# Designing an antibody Fv against BphR

The target is the GntR-type helix-turn-helix domain of BphR from Paraburkholderia xenovorans. The site spans helices, strands and loops, and mixes hydrophobic side chains with amides and charges. A binder has to cover the greasy surface without leaving buried polar groups unpaired. All structures and binding changes here come from computation, not measurement.

Target sequence: RSLIEATFQRLRADIVEGRLAAGSRLAIEDLKSRYEVSGGTVREALSLLVANNLVQTQAQRGFHVTPM

Starting Fv: VH: EVQLVESGGGLVQPGGSLRLSCAASGFNVRFQPIHWVRQAPGKGLEWVASINVFRRTTSYADSVKGRFTISADTSKNTAYLQMNSLRAEDTAVYYCARLEFFFESLSMWFHYWGQGTLVTVSS VL: DIQMTQSPSSLSASVGDRVTITCRASQSIGNNLAWYQQKPGKAPKLLIYSASYLLSGVPSRFSGSRSGTDFTLTISSLQPEDFATYYCQQLDIILNTATFGQGTKVEIK

Structure prediction before any mutation:
């Protein structure tokens, strides 16, 4: 299991369980702190979340938890 | 290194069946959706189907709904396209493809493609 | 459903020519469009993503732009290796579906 996959699963769990609210903004610096991983790991985990529609993106607005 | 390798193409009669395989390496199909895109001889690209294993969702083009089934075996890191009730118009090169995320634009696009496998549906 | 209408279907050009290919979306898609190059017997290759971003390693003679629902791929000075078929493509990441334009074949005059 890679650190990226582990971080993805931790993020997914927090989203599903509501600890990261639907529609809320996800800042890379906050996620680095929260999960104690590098910015590169956070970015890769976020890319997996986008691929799986748990996170959405908009230009200039960054990453957001997918609305309900 | 991300790689996708298609196999299972061949000659089949109308009404027949074939199963295509897309063997993936350099990433885990459990967490990355796989797409099938086909191209009939001398024609353009047509998106066919996708699977998101993690979300347990599949999507199909209208032209193949009810006849094709996309699936995956995560233990083999391989996606499959089961093609039933084949028609002459299903004759094509079939590619599997995966999206890459581009941080500069915050968007995903097909960066990774296999070499394709030819399916010929002919009497 | 979003339709992508690509024009022209083919064109003939000489080395050094400026080549322009257009793709029109049936509704607003923002910058959610990519351009691919395909040579005979090969898989498509991504050239430009999100309307105007050039993929690393793609020559700077390629550029992309958008005006409303009209998207343009431009090759500023056509080279021998640019004779190929070009496709625009829209992606729906929510539905996990995609739509390609019908392609533009660029041939030697």
């Amino acid at each position: 299991r890679s650190l990226i996959e582990a971080t993805f699963q931790r993020l997914r769990a927090d989203i599903v369980e509501g600890r990261l609210a639907a529609g809320s903004r996800l800042a890379i610096e906050d996620l680095k702190s929260r999960y104690e991983v590098s910015g590169g790991t956070v970015r890769e985990a976020l890319s997996l979340l986008v691929a799986n529609n748990l996170v959405q993106t908009q230009a200039q607005r960054g990453f957001h938890v997918t609305p309900m | 290194e991300v790689q996708l390798v298609e196999s299972g193409g061949g000659l089949v009669q109308p009404g027949g069946s074939l199963r295509l395989s897309c063997a993936a390496s350099g990433f885990n199909v459990r967490f990355q959706p796989i797409h099938w895109v086909r191209q009939a001889p001398g024609k353009g690209l047509e998106w066919v189907a996708s699977i998101n294993v993690f979300r347990r969702t599949t999507s199909y083009a209208d032209s193949v709904k009810g006849r094709f089934t996309i699936s995956a075996d995560t233990s083999k890191n391989t996606a499959y396209l089961q093609m039933n009730s084949l028609r002459a118009e299903d004759t094509a090169v079939y590619y599997c493809a995966r999206l890459e995320f581009f941080f500069e634009s915050l968007s995903m696009w097909f960066h990774y493609w296999g070499q394709g496998t030819l399916v010929t549906v002919s009497s | 459903d979003i339709q992508m209408t690509q024009s022209p279907s083919s064109l003939s050009a000489s080395v050094g020519d400026r080549v322009t290919i257009t793709c029109r979306a049936s509704q607003s898609i923002g910058n959610n469009l990519a351009w691919y190059q395909q040579k005979p017997g090969k898989a498509p290759k991504l050239l430009i993503y999100s309307a105007s971003y050039l993929l690393s390693g793609v020559p700077s003679r390629f550029s992309g732009s958008r005006s409303g629902t009209d998207f343009t791929l431009t090759i500023s000075s056509l080279q021998p290796e640019d004779f190929a078929t070009y496709y625009c493509q829209q992606l729906d990441i929510i539905l996990n579906t995609a739509t390609f334009g019908q392609g533009t074949k660029v041939e030697i005059k």

Numbering runs sequentially along each chain. Antibody residues are labelled heavy or light, and the starting Fv is the first lead.

## 1. Heavy F101Y/L106H

Relative to the current lead, predicted binding deteriorates sharply with heavy F101Y/L106H. In the lead, both CDR-H3 residues rest against target T57 and F63, and heavy F101 also covers target S47 and V50. Added polarity may suit this patch poorly, but the candidate has no reliable placement to inspect.

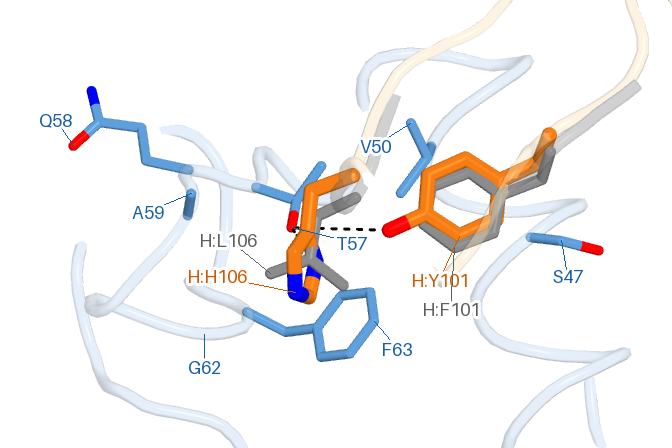
Heavy F101Y/L106H near target V50, T57 and F63, with old side chains gray, new ones orange and target residues blue. Here and below, any dashes link polar atoms that lie close in one sampled model; the text goes by what most predictions agree on, which may be fewer bonds.

## 2. Heavy F54Y/R55F

Heavy F54Y/R55F is predicted to bind far worse. In the lead's CDR-H2, heavy F54 lies against target F8, R12 and N52, while heavy R55 hydrogen-bonds to the target N52 backbone. A phenyl side chain cannot donate that bond, though with the candidate's placement uncertain, neither replacement can be singled out.

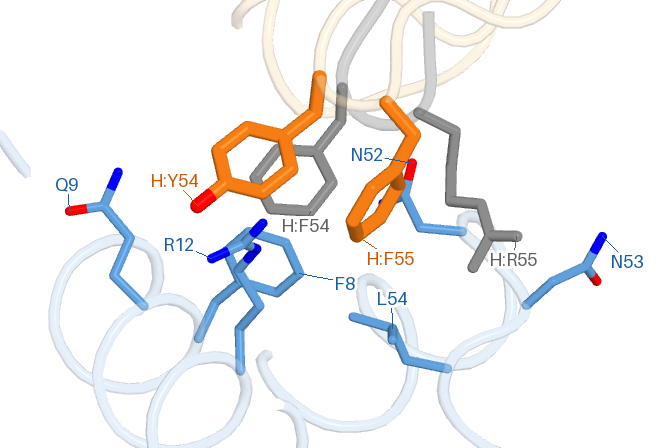
Heavy F54Y/R55F near target F8, R12 and N52.

## 3. Heavy F54N/L106V

With heavy F54N/L106V, modelled engagement with the target fades badly. A small amide replaces the ring beside target F8, and a shorter side chain replaces the leucine on target T57, G62 and F63. Reduced hydrophobic coverage is a plausible cause, but no dependable complex emerges.

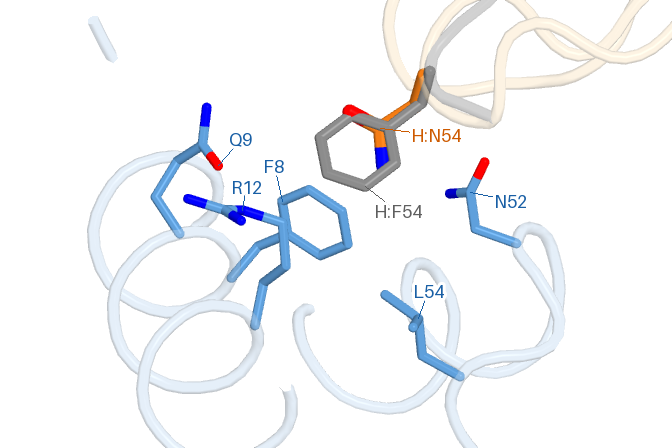
Heavy F54N, laid onto the lead's pose, near target F8, R12 and N52.

## 4. Heavy F101L/light I93R

Heavy F101L/light I93R is expected to bind more tightly and becomes the current lead. The leucine keeps target S47 and F63 but loses contact with V50 and T57. In CDR-L3, arginine only grazes target V50, as isoleucine did. Elsewhere, heavy F31 gains contact with target L48. These shifts do not clearly explain the improvement.

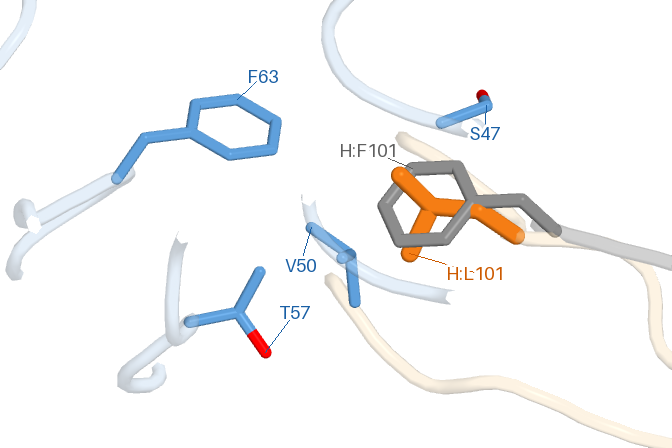
Heavy F101L near target S47, V50, T57 and F63.

## 5. Heavy F54W/F103T

With heavy F54W/F103T, the target is predicted to associate much less readily. Tryptophan adds bulk beside target F8 and R12, while threonine removes the CDR-H3 ring that lay against target R43 and F63. Either could spoil the fit, and the resulting complex is too uncertain to read.

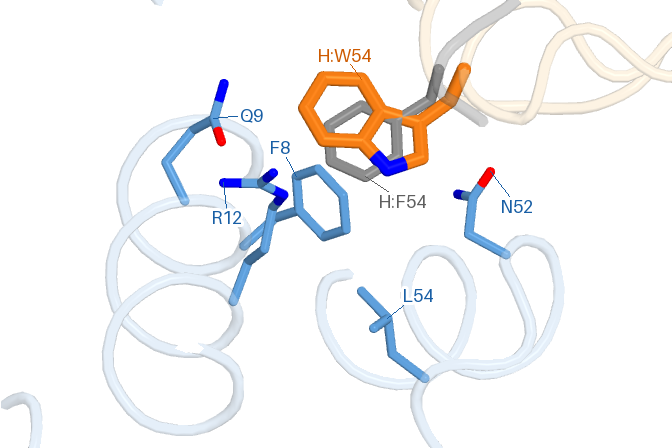
Heavy F54W near target F8, R12 and N52.

## 6. Heavy F103H/L106V

For predicted binding, heavy F103H/L106V is strongly detrimental. Both original residues touch target F63, so a more polar ring and a shorter side chain may leave it poorly covered. No trustworthy placement is available to check this.

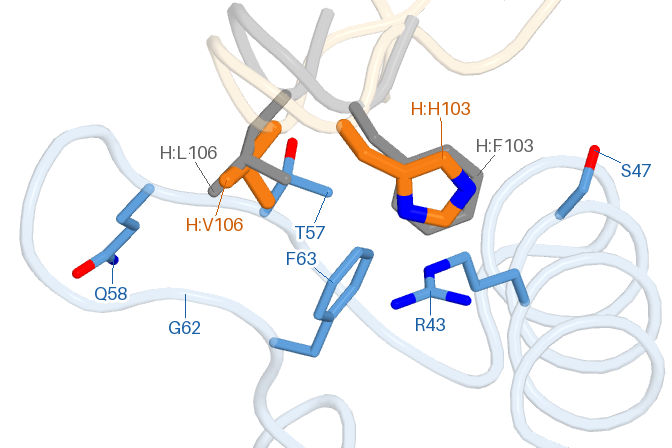
Heavy F103H/L106V near target R43, T57 and F63.

## 7. Heavy F110L

Predicted binding improves with heavy F110L, which joins the current lead. Neither residue makes lasting contact with the target, so contacts offer no explanation. The position lies at the base of CDR-H3 and might influence how the loop sits.

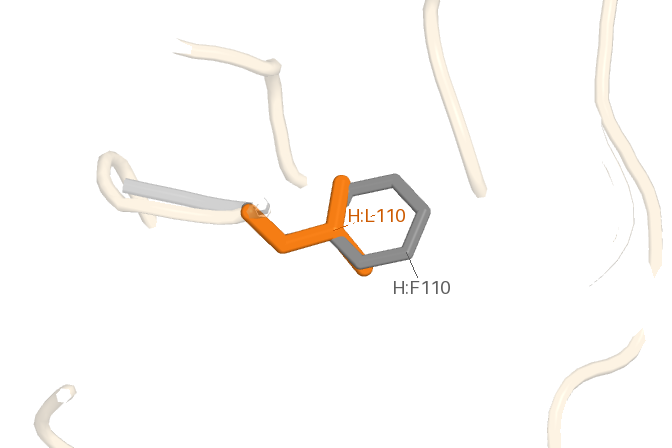
Heavy F110L, with no target residue close enough to draw.

## 8. Heavy Q32H/H111L

Heavy Q32H/H111L is predicted to bind worse than the current lead. In CDR-H1, histidine meets target L48 just as glutamine did, and heavy position 111 has no sustained target contact in either form. The contacts leave the decline unexplained.

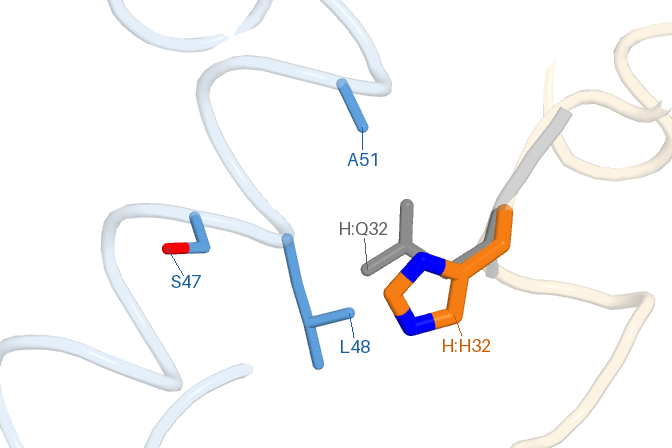
Heavy Q32H near target S47, L48 and A51.

## 9. Heavy F31Y/N52T

With heavy F31Y/N52T, modelled engagement strengthens, and both replacements enter the current lead. Tyrosine keeps the ring contacts with target E5, F8 and L48 and the backbone hydrogen bond to target N52, while adding a bond to target Q9. Threonine gives up the asparagine's bonds to target A51 and N52 and only brushes them. Light R93 gains a bond to target N53. The new bonds may outweigh those lost, but neither replacement is tested alone.

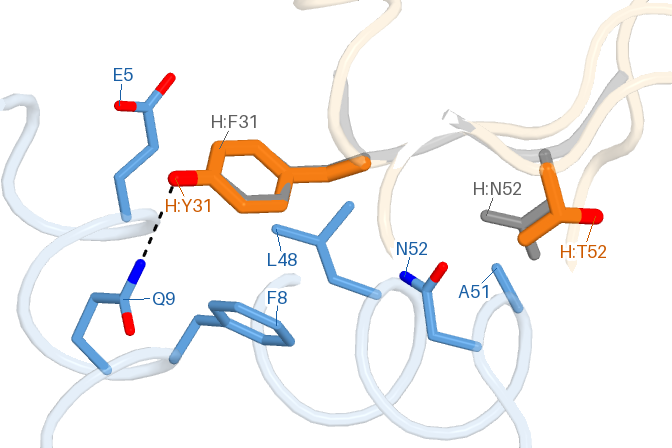
Heavy F31Y/N52T near target F8, Q9, A51 and N52.

## 10. Heavy Y31F/F54Q

Heavy Y31F/F54Q is expected to bind far more loosely. Removing the tyrosine hydroxyl costs the bond to target Q9. Glutamine still reaches target F8 and N52 but loses R12, whose flat guanidinium group can pair well with an aromatic ring. Heavy L101 also loses target V50, which it touches in the current lead. Any of these could contribute.

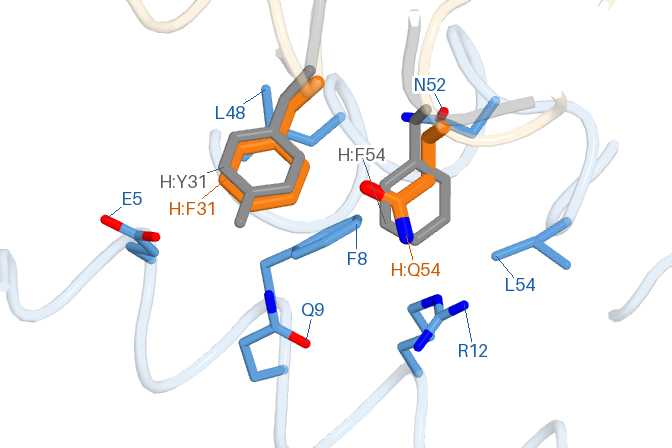
Heavy Y31F/F54Q near target F8, Q9, R12 and N52.

## 11. Heavy F103N/L106A

With heavy F103N/L106A, predicted association drops steeply. Asparagine loses target R43 and scarcely reaches F63. Alanine touches target T57, Q58 and A59, but loses G62, F63 and the backbone hydrogen bond to T57. Uncovering target F63 probably matters, and a new bond from the light R93 backbone to target N53 does not compensate.

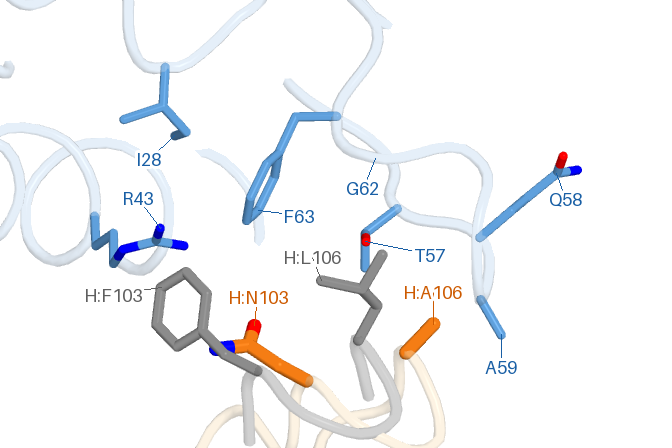
Heavy F103N/L106A near target R43, T57 and F63.

## 12. Heavy L101S/light I94T

Heavy L101S/light I94T is very harmful to predicted binding. Light I94 only skims target N53, whereas heavy L101 covers target S47, V50 and F63. That makes the small, polar serine the likelier cause, although the candidate cannot be placed reliably.

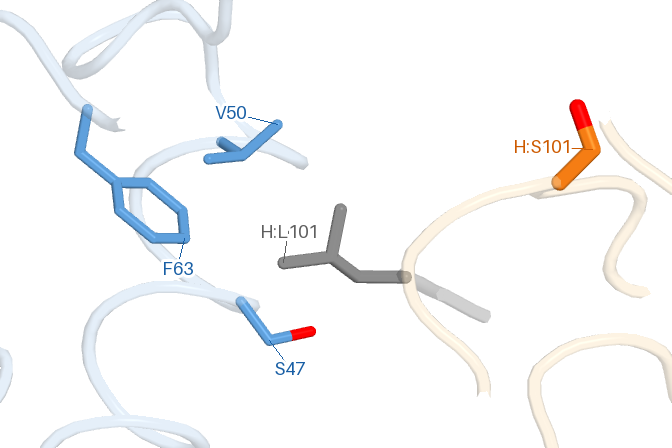
Heavy L101S, laid onto the lead's pose, near target S47, V50 and F63.

## 13. Heavy F54H/light R93H

Computed binding deteriorates greatly with heavy F54H/light R93H. Heavy H54 retains target R12 and N52 but loses F8. In the current lead, light R93 hydrogen-bonds to target N53 and the backbone of target V50 and A51. The shorter histidine makes none of these bonds, and heavy L101 loses target V50. Both packing and polar losses may contribute.

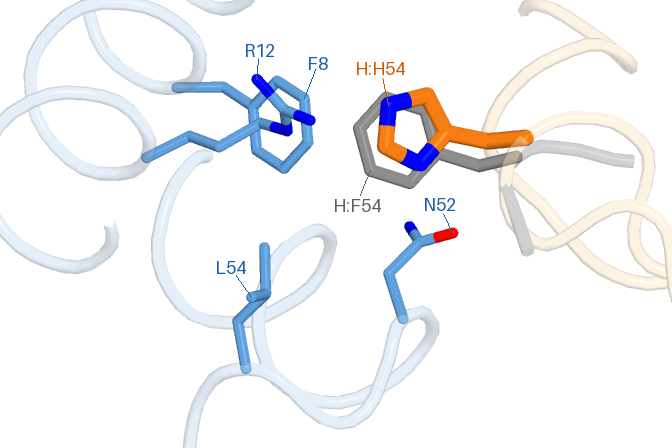
Heavy F54H near target F8, R12 and N52.

## 14. Heavy F103Q/light I94Q

Heavy F103Q/light I94Q is predicted to bind worse. Heavy Q103 only grazes target R43 and F63, while light position 94 stays marginal beside target N53. The light R93 backbone gains a bond to target N53, and heavy L101 loses target V50. Weaker packing without the ring is a reasonable explanation.

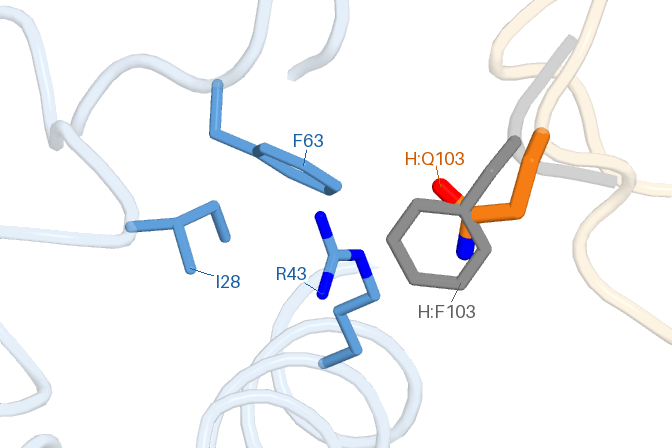
Heavy F103Q near target I28, R43 and F63.

## 15. Heavy Y31D

With heavy Y31D, modelled engagement falls away sharply. The backbone bond to target N52 survives, but contacts with target E5, F8 and L48 and the bond to Q9 disappear. Heavy N28 loses its bond to target E5, while heavy F54 picks up target L54. This lone replacement shows that the side chain matters, probably through the ring's packing and perhaps because aspartate repels target E5.

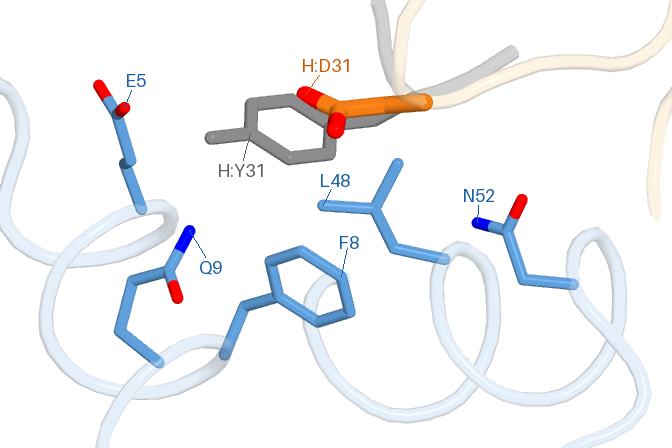
Heavy Y31D near target E5, F8, Q9 and L48.

## 16. Heavy L106Y/M108F

Heavy L106Y/M108F is expected to bind more loosely. Tyrosine keeps the leucine's contacts except target A59, and phenylalanine adds target S47 to the methionine's V50 and A51. However, heavy R55 and light R93 lose their bonds to the backbone of target N52 and A51, respectively, and heavy L101 loses target V50. The bulkier pair may disturb the surrounding fit.

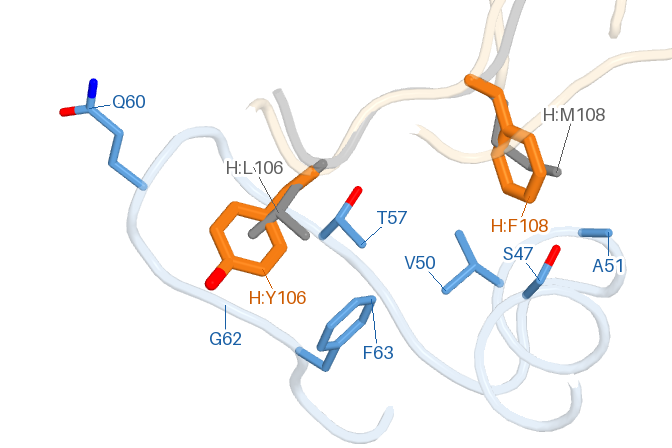
Heavy L106Y/M108F near target V50, A51, T57 and F63.

## The resulting design

The best design is candidate 9, carrying heavy F31Y/N52T/F101L/F110L and light I93R. It is predicted to bind far better than the starting Fv, with a confidently modelled interface.

Final Fv: VH: EVQLVESGGGLVQPGGSLRLSCAASGFNVRYQPIHWVRQAPGKGLEWVASITVFRRTTSYADSVKGRFTISADTSKNTAYLQMNSLRAEDTAVYYCARLELFFESLSMWLHYWGQGTLVTVSS VL: DIQMTQSPSSLSASVGDRVTITCRASQSIGNNLAWYQQKPGKAPKLLIYSASYLLSGVPSRFSGSRSGTDFTLTISSLQPEDFATYYCQQLDRILNTATFGQGTKVEIK

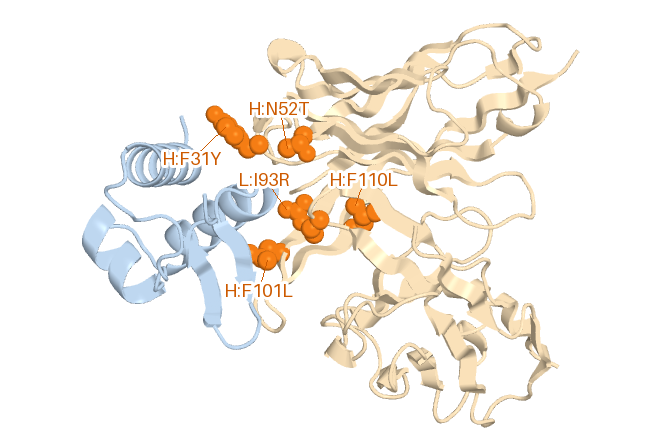
The final complex, with the target pale blue, the binder pale orange and side chains that differ from the start as orange spheres.

## What this target wants

The predictions favor two hydrophobic contact areas. Around target F8, they favor tyrosine at heavy 31, which also bonds to target Q9, and phenylalanine at heavy 54, which reaches target R12. Around target F63 and V50, they favor heavy L101, F103, L106 and M108, with heavy L106 making a backbone bond to target T57.

Between these areas, they favor long hydrogen-bond donors: heavy R55 and light R93 bond to the target backbone at V50 to N52, and light R93 also to target N53. Heavy F110L helps without direct contact, and heavy T52 belongs to a favorable pair.

The predictions argue against aspartate at heavy 31, small or polar residues at heavy 101, 103 and 106, and enlarging heavy 106 and 108 together. Every candidate replacing heavy F54 fares far worse, even with another aromatic. Apart from heavy Y31D, these warnings rest on paired replacements, so individual effects remain uncertain.